Fitting a minibinder to RnfG

A binder at this site faces a mixed chemical problem. The target, electron transport complex protein RnfG from Bacteroidales, presents helices, strands and a loop on which oily side chains lie beside charged groups and exposed backbone. Covering the oily parts sheds water favorably, but any polar group buried along the way needs a new partner.

The target sequence is: MPEKKEITICLGSSCFARGNKKTLQVIQKFIQDHNLEQHVFFHGGHCFGHCEKAPILRINKRIYEQVDSLNVIDILSDEFEGYY

The starting binder, a helical protein of 88 residues, is: SDSQEQFLLNTFGDNEEEFYEFAMDTMEEYAKEAGDGAKKLVAEIGDKIEKKLLDDHRDTVKIFVDFLNEVDDDNVEEALEAFAKKLN

Co-folded model of the target and the binder:
């Protein structure tokens, strides 16, 4: 059984209103389109002390910086290789 | 949608205070550049969200998700008005 992943997106109000809302929607669509619901716990969280490198996306212990709705697809495709 | 509602429930769980703070902060960010009318609506909605959360937490989350899906930089006041009406 493939590893279950915890995906955390930063919910700082400025990050959310200016971009992370769109990135969140892209992540949700990716999970749905590839039937990954049982392999993922997707939630918001606090900034991890890296506000100057925001937006931050964490998948398990891996931290991705300057994530947006365009580059997040490549991150997800790499992380979920072999899951679908 | 159900997945967006589930994301907020995963994030905040039963913590109504954290959800309230997030919802207020989000609306205030959108209202910053939308003028005094939008800022006044945010204050009105704050009172309504607080009361609605006590009545039906999950319904309040669903209504907020509708606002998130509707709002953009060019319709802030209109989206806030629709949100306020749904909270009645």
């Amino acid at each position: 059984m493939p590893e279950k992943k915890e995906i955390t997106i930063c919910l700082g109000s400025s990050c959310f209103a200016r971009g992370n809302k769109k990135t969140l929607q892209v992540i949700q669509k990716f999970i749905q389109d590839h039937n990954l619901e049982q392999h993922v716990f997707f939630h918001g969280g606090h900034c991890f002390g890296h506000c100057e490198k925001a937006p931050i996306l964490r998948i398990n212990k891996r931290i991705y910086e300057q994530v947006d709705s365009l580059n997040v697809i490549d991150i997800l495709s790499d992380e979920f290789e072999g899951y679908y | 949608s159900d997945s967006q509602e589930q994301f907020l429930l995963n994030t905040f769980g039963d913590n109504e205070e954290e959800f309230y703070e997030f919802a207020m902060d989000t609306m205030e960010e959108y209202a910053k550049e939308a003028g005094d009318g939008a800022k006044k609506l945010v204050a009105e909605i704050g009172d309504k969200i607080e009361k609605k959360l006590l009545d039906d937490h999950r319904d309040t989350v669903k209504i907020f998700v509708d606002f998130l899906n509707e709002v953009d930089d060019d319709n802030v006041e209109e989206a806030l008005e629709a949100f306020a009406k749904k909270l009645n």

Every structure and binding effect here, however plausible, is computed rather than measured. Each candidate carries one or more mutations in the binder and is compared with the template, the best design so far.

Would p.Glu29Ala make the binder hold the target any differently? No, predicted binding is about the same. Glu29, in the binder's second helix, rests against target Ser14 and Ala17, whereas alanine only grazes Ser13, Ala17 and Arg18. The long side chain seems to add little in this setting, and the starting design remains the template.

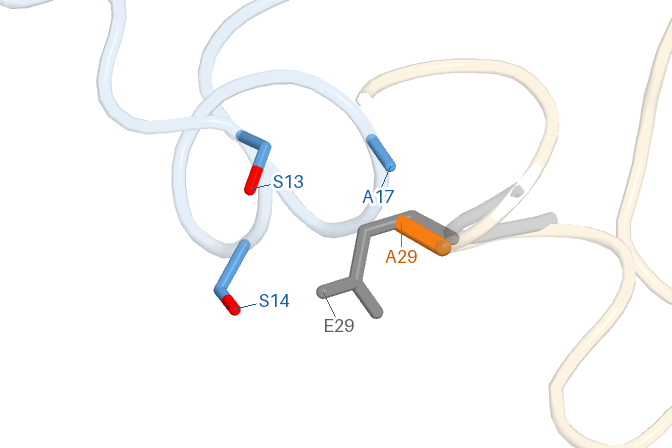
The site of p.Glu29Ala beside target Ser13, Ser14 and Ala17, with the old side chain gray, the new one orange and target residues blue. In every panel, a dashed line is a polar contact in that particular model; the discussion ignores those that don't recur across predictions.

Does the p.Glu29Gln candidate bind less or more avidly than the template? About equally, by prediction. Glutamine keeps the length without the charge and lies against target Ser13 and Ser14, while binder Tyr30 gains a hydrogen bond to the backbone of target Ala17. The charge appears dispensable here, but removing it brings no advantage and the template stays.

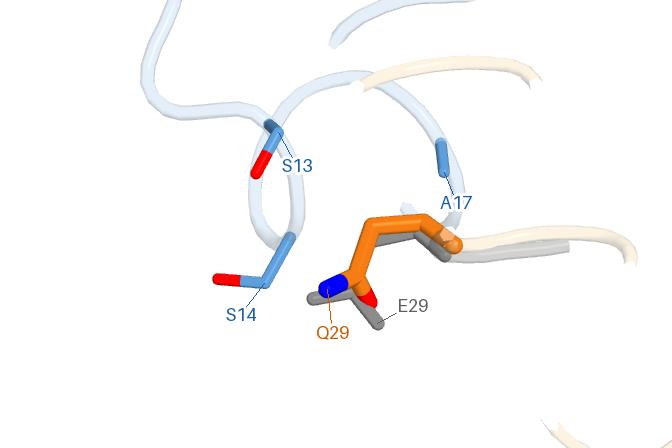
The mutation p.Glu29Gln with target Ser13, Ser14 and Ala17.

Do p.Phe7Ala, p.Asp25Thr, p.Glu29Ile and p.Leu68Ile together hurt binding? Yes, the prediction is far worse, and the candidate cannot be placed reliably on the target. In the template, binder Phe7 nestles among target Ile9, Leu11, Leu24, Phe42, His43 and Gly44, a space alanine could hardly fill. That loss is a likely cause, but binder Asp25, Glu29 and Leu68 also touch the target and may share the blame.

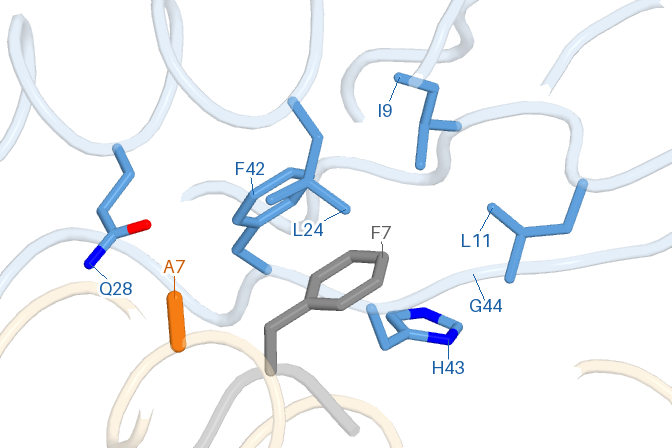
The mutation p.Phe7Ala with target Ile9, Leu11, Leu24, Gln28, Phe42, His43 and Gly44.

How would p.Phe22Trp change engagement with the target? It is predicted to strengthen it. Phe22, in the binder's second helix, covers target Leu11 and Phe16. Tryptophan keeps both contacts, and its ring NH can donate a hydrogen bond, which now forms with the backbone of Leu11. This probably explains the gain, even though binder Glu29 slips off target Ala17. The Trp22 candidate becomes the template.

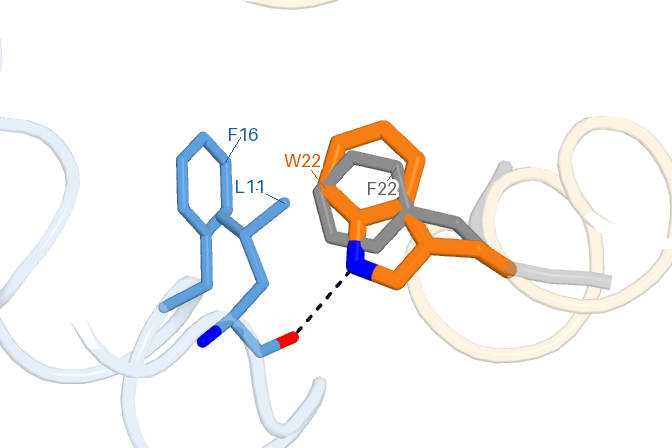
The mutation p.Phe22Trp with target Leu11 and Phe16.

Does combining p.Thr11Ser, p.Phe12Trp, p.Glu18Asp and p.Asn69Gln disrupt association? Yes, severely in the prediction, and no trustworthy complex emerges. In the template, binder Thr11 and Phe12 both touch target Leu11, and Thr11 hydrogen-bonds to the backbone of target Gly44. Binder Glu18 and Asn69 only skim the surface. Losing threonine's methyl group or enlarging the neighboring ring could spoil a close fit, but the effects cannot be separated.

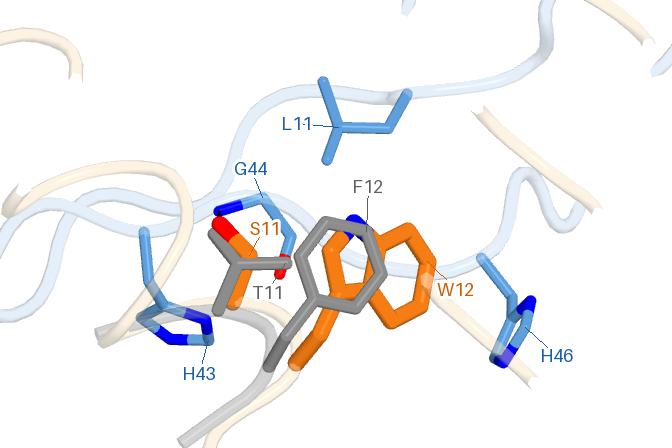
The mutations p.Thr11Ser and p.Phe12Trp with target Leu11, His43, Gly44 and His46.

What is the expected effect of p.Asp2Ser with p.Ser3Gly? They are expected to enhance binding. At the start of the binder's first helix, position 2 makes no lasting contact in either form, and Gly3 gives up the hydrogen bond from Ser3's backbone to target Gln28. Elsewhere, binder Gln4 now meets target Leu24, and binder Asn69 hydrogen-bonds to target Gln25. A more flexible helix end may let the binder settle better. Both mutations join the template.

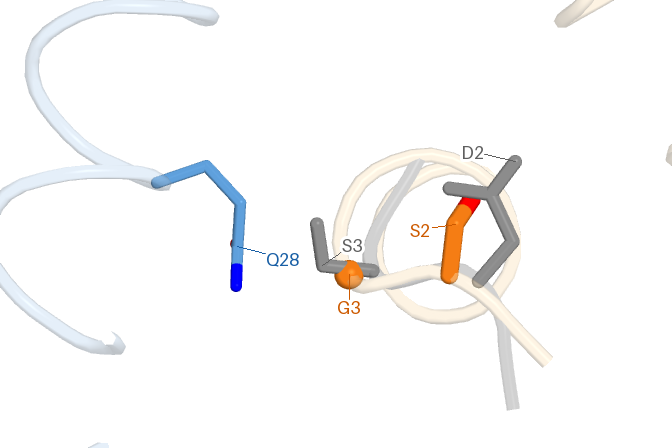
The mutations p.Ser3Gly and p.Asp2Ser with target Gln28.

Would p.Gln4Glu, p.Trp22Phe, p.Thr26Val and p.Glu77Val together alter binding? Yes, the modelled binding is weaker. Binder Glu4 stays against target Leu24 and adds a hydrogen bond to Gln25, Val26 touches target Phe16 as threonine did, and position 77 stays clear of the interface. Binder Glu29 regains target Ala17, but Phe22 cannot make tryptophan's bond to the target Leu11 backbone. That reversal is the likeliest cost, given the earlier gain.

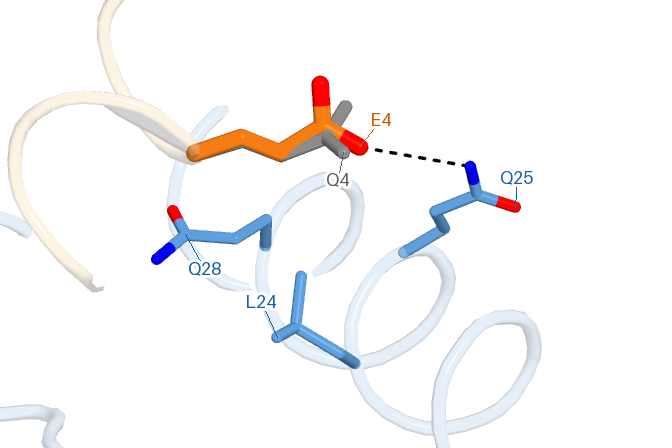
The mutation p.Gln4Glu with target Leu24, Gln25 and Gln28.

Is the p.Asn10Leu candidate a less or more avid binder than the template? Much less avid, by prediction. Asn10, in the binder's first helix, lies against target Phe41 and His43 and hydrogen-bonds to the backbone of Phe42. Leucine is similar in size but keeps only the Phe41 contact. Despite the aromatic neighbors, this stretch of target strand seems to need a polar partner for its backbone.

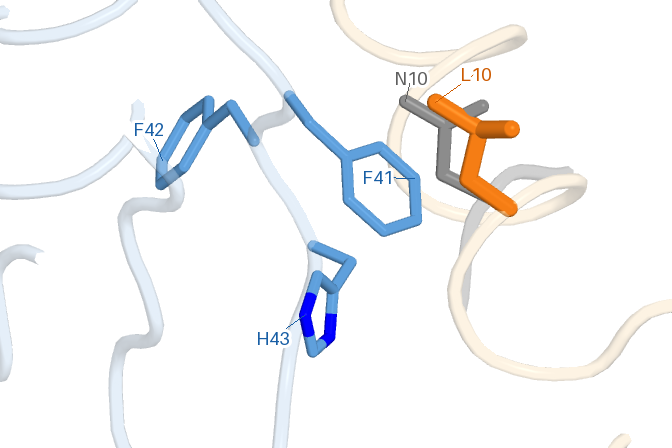
The mutation p.Asn10Leu with target Phe41, Phe42 and His43.

Does p.Phe7Leu hurt binding? Yes, the predicted loss is large. Leucine still reaches target Leu11, Leu24, Phe42 and His43, but loses Ile9 and Gly44, and binder Phe12 comes away from target Leu11. Being hydrophobic is apparently not enough here: the broad, flat ring fills the space in a way that a smaller, branched side chain does not.

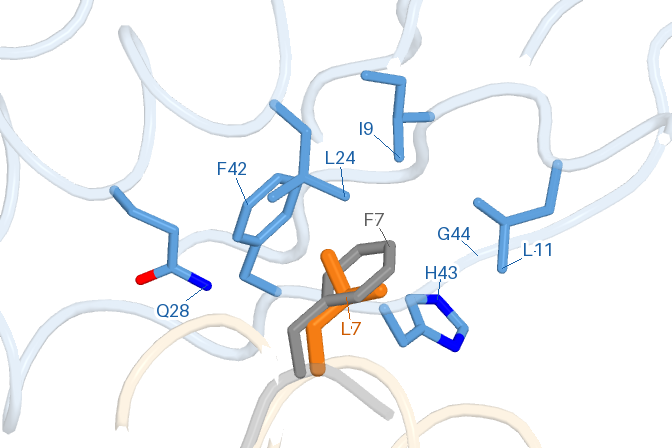
The mutation p.Phe7Leu with target Ile9, Leu11, Leu24, Gln28, Phe42, His43 and Gly44.

How would p.Glu29Pro with p.Asn69Ile change engagement? The pair is predicted to weaken it. Binder Glu29 now touches target Ser13 and Ser14 and bonds through its own backbone to Arg18, whereas proline merely brushes Arg18. In the binder's fourth helix, Ile69 loses asparagine's hydrogen bond to target Gln25. Since alanine was tolerated at position 29, strain from proline in the helix or the lost Gln25 bond may matter more than the shorter side chain.

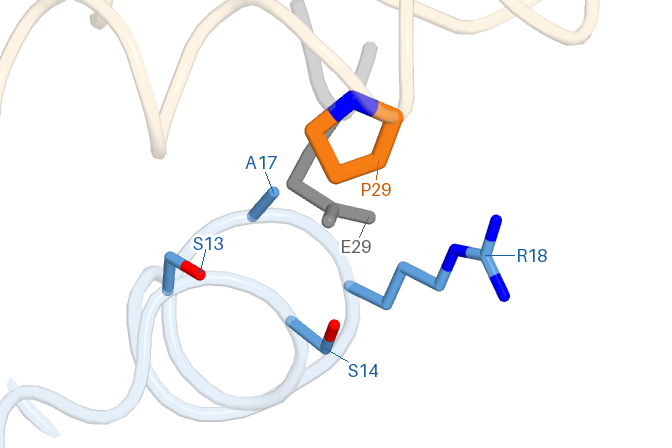
The mutation p.Glu29Pro with target Ser13, Ser14, Ala17 and Arg18.

Does p.Leu68Asp disrupt association? Yes, predicted association is weaker. Binder Leu68 leans on target Phe16 and bonds through its backbone to Lys21. Aspartate keeps both and adds a salt bridge to Lys21, but binder Val71 loses its backbone bond to that lysine and binder Gln4 leaves target Leu24. The salt bridge probably cannot repay these losses and the cost of placing a charge against an oily ring.

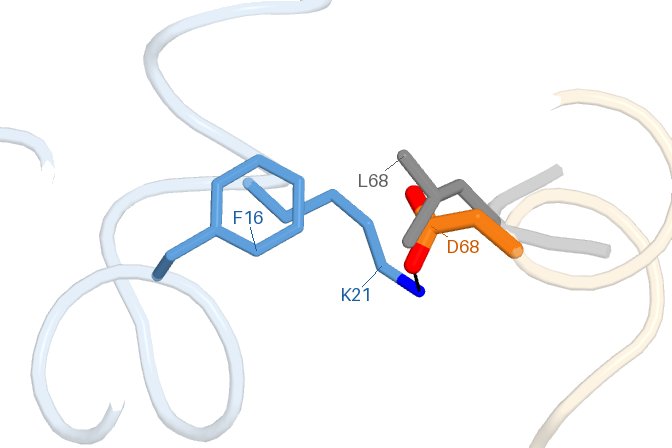
The mutation p.Leu68Asp with target Phe16 and Lys21.

What should we expect from p.Asn10Leu together with p.Tyr30Phe? Binding is expected to diminish sharply. Binder Leu10 again touches only target Phe41. Binder Phe30 keeps tyrosine's contact with target Ala17 and lies against Lys21, but has no hydroxyl to hydrogen-bond with it. Because p.Asn10Leu is so damaging alone, this candidate says little about that hydroxyl.

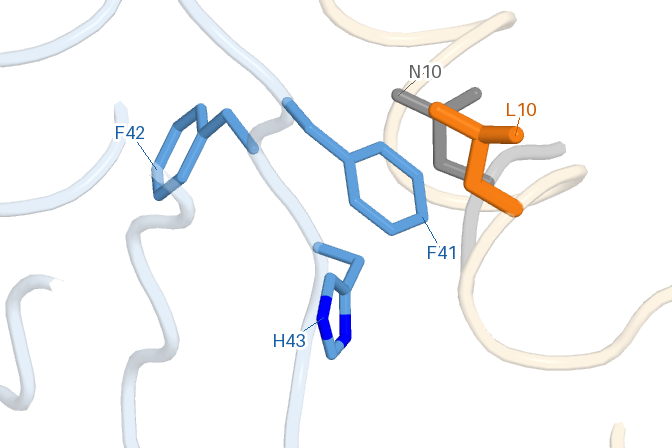
The mutation p.Asn10Leu with target Phe41, Phe42 and His43.

Would p.Thr11Val leave the binder holding the target any differently? Yes, far more weakly in the prediction, with no dependable arrangement of the two proteins. Valine has nearly the shape of threonine, with a methyl in place of the hydroxyl. The result therefore suggests that binder Thr11's hydrogen bond to the target Gly44 backbone is central, although no reliable new contacts are available to confirm it.

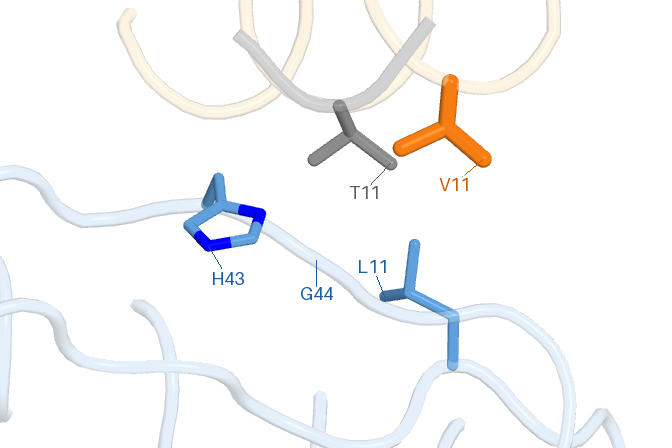
The mutation p.Thr11Val with target Leu11, His43 and Gly44.

Does a candidate with p.Phe7Met and p.Leu68Lys bind less or more avidly? Much less avidly, by prediction, and its position on the target is uncertain. Flexible methionine replaces the binder ring that fits between target Leu11, Leu24 and the strands, while lysine brings a positive charge near target Phe16 and Lys21. Either could be harmful, as both binder positions have already proved sensitive.

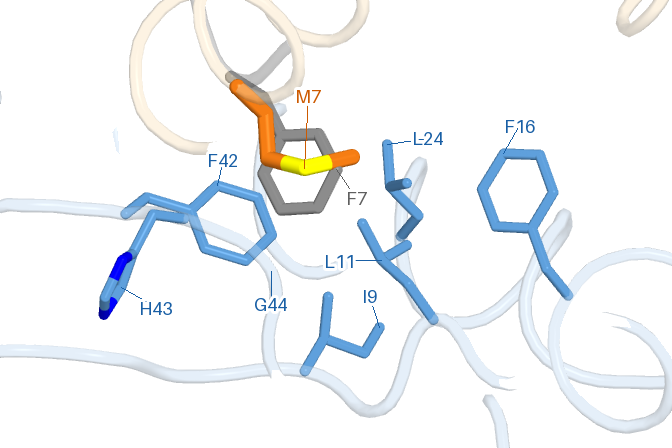
The mutation p.Phe7Met with target Ile9, Leu11, Phe16, Leu24, Phe42, His43 and Gly44.

Do p.Glu29Asp and p.Tyr30Gln hurt binding? Yes, they lower predicted binding. The shorter binder Asp29 keeps target Ser13 but loses Ser14 and Arg18. Binder Gln30 scarcely reaches target Ala17 and lacks tyrosine's hydrogen bond to Lys21. The earlier tolerance at position 29 points toward the loss of tyrosine, though neither mutation is tested alone.

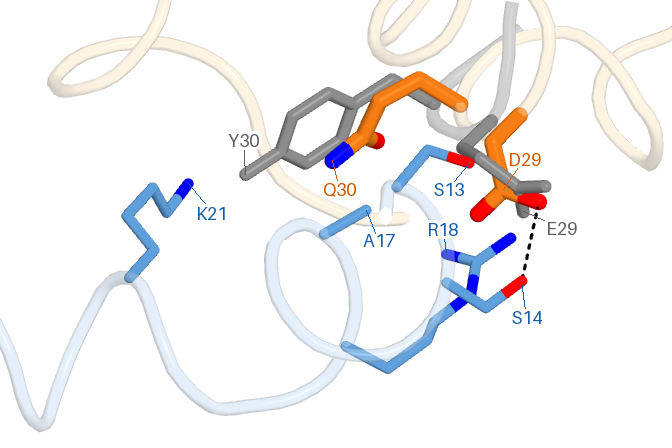
The mutations p.Glu29Asp and p.Tyr30Gln with target Ser13, Ser14, Ala17, Arg18 and Lys21.

How would p.Gln4Leu, p.Trp22Phe, p.Glu29Asp and p.Leu54Lys change engagement? They weaken the modelled engagement. Binder Leu4 keeps target Leu24, and position 54 makes no lasting contact. Binder Asp29 trades the bond to target Arg18 for one to the Ser14 backbone and touches Ser13 and Ala17, while binder Asp25 also meets Ser13. However, the binder loses the bonds from Trp22 to target Leu11 and from Asn69 to target Gln25, which may outweigh those additions.

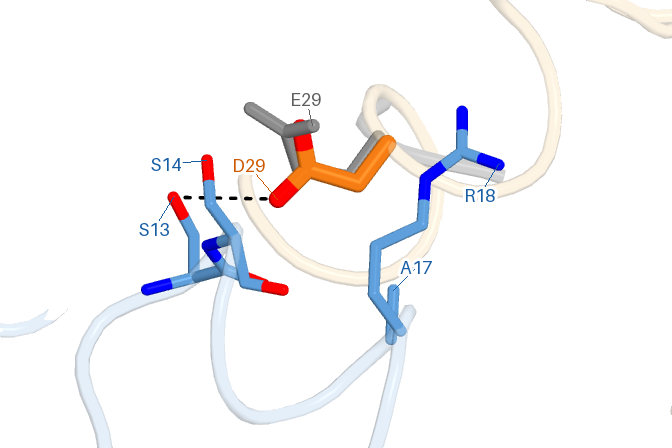
The mutation p.Glu29Asp with target Ser13, Ser14, Ala17 and Arg18.

Does the set p.Gln4Glu, p.Leu8Phe, p.Thr26Val and p.Gly37Glu disrupt association? No, it is predicted to promote it. Binder Glu4 shifts from target Leu24 to Gln28, Phe8 lightly touches target Phe16 and Leu24, and Val26 meets target Ser13 as well as Phe16. Glu37 stays out of the interface but may steady the binder's third helix. Better cover around Phe16 could help, although no single mutation can be credited. Glu4 and Val26 also appeared in a weaker candidate that lacked Trp22, so their setting seems to matter. All four enter the template.

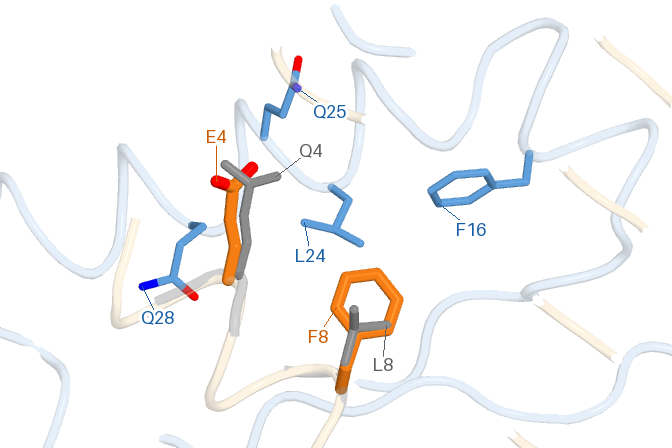
The mutations p.Gln4Glu and p.Leu8Phe with target Phe16, Leu24, Gln25 and Gln28.

What is the expected effect of p.Thr11Leu? It is expected to diminish binding greatly. Leucine touches target Leu11 and Gly44 but cannot bond to the Gly44 backbone. The damage spreads: binder Phe7 loses target Ile9, and binder Asn10 loses both target Phe41 and its bond to Phe42. A small polar residue here appears to keep the first helix aligned with the strand.

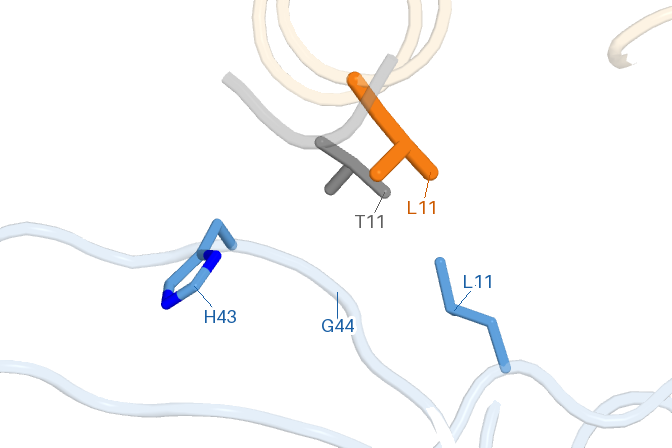
The mutation p.Thr11Leu with target Leu11, His43 and Gly44.

Would p.Gly3Ser change how the binder holds the target? Yes, predicted binding is weaker. Binder Gly3 only grazes target Gln28, whereas serine bonds to Gln28 through its backbone and also hydrogen-bonds to target Gln32. These added contacts do not explain the decline, but the result supports a role for glycine in the earlier gain. The template keeps Gly3.

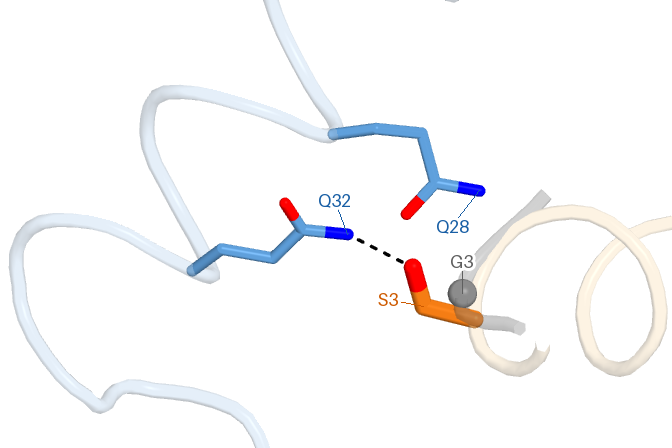
The mutation p.Gly3Ser with target Gln28 and Gln32.

The best design overall carries p.Asp2Ser, p.Ser3Gly, p.Gln4Glu, p.Leu8Phe, p.Phe22Trp, p.Thr26Val and p.Gly37Glu. It is predicted to bind far better than the starting design, with a confidently modelled interface.

Its sequence is: SSGEEQFFLNTFGDNEEEFYEWAMDVMEEYAKEAGDEAKKLVAEIGDKIEKKLLDDHRDTVKIFVDFLNEVDDDNVEEALEAFAKKLN

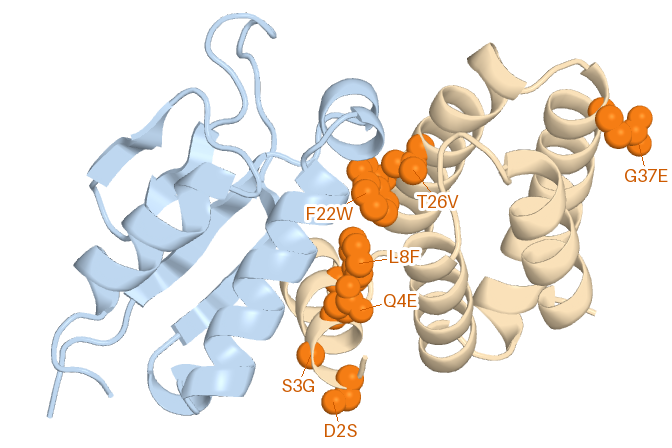
The whole final complex, with the target pale blue, the binder pale orange and side chains that differ from the start as orange spheres.

What does this target want from a binder? Above all, the predictions favor three residues on the first helix: Phe7 to fill the space around target Ile9, Leu11 and Leu24, and Asn10 and Thr11 to hydrogen-bond with the backbone of target Phe42 and Gly44. They also favor binder Trp22, which covers target Leu11 and Phe16 while bonding to the backbone, hydrophobic Leu68 against target Phe16, and glycine over serine at position 3.

Support for binder Tyr30 beside target Lys21, Asn69 beside target Gln25, and Phe8 and Val26 near target Phe16 is less direct, since it comes from combined mutations. Binder Glu29 forms a salt bridge with target Arg18 in the final model, yet alanine and glutamine do about as well as glutamate in the starting design.

The predictions argue against shrinking binder Phe7, making Asn10 or Thr11 hydrophobic, or placing a charge at position 68. They also warn against assuming that an extra hydrogen bond or salt bridge helps, since either can accompany weaker predicted binding.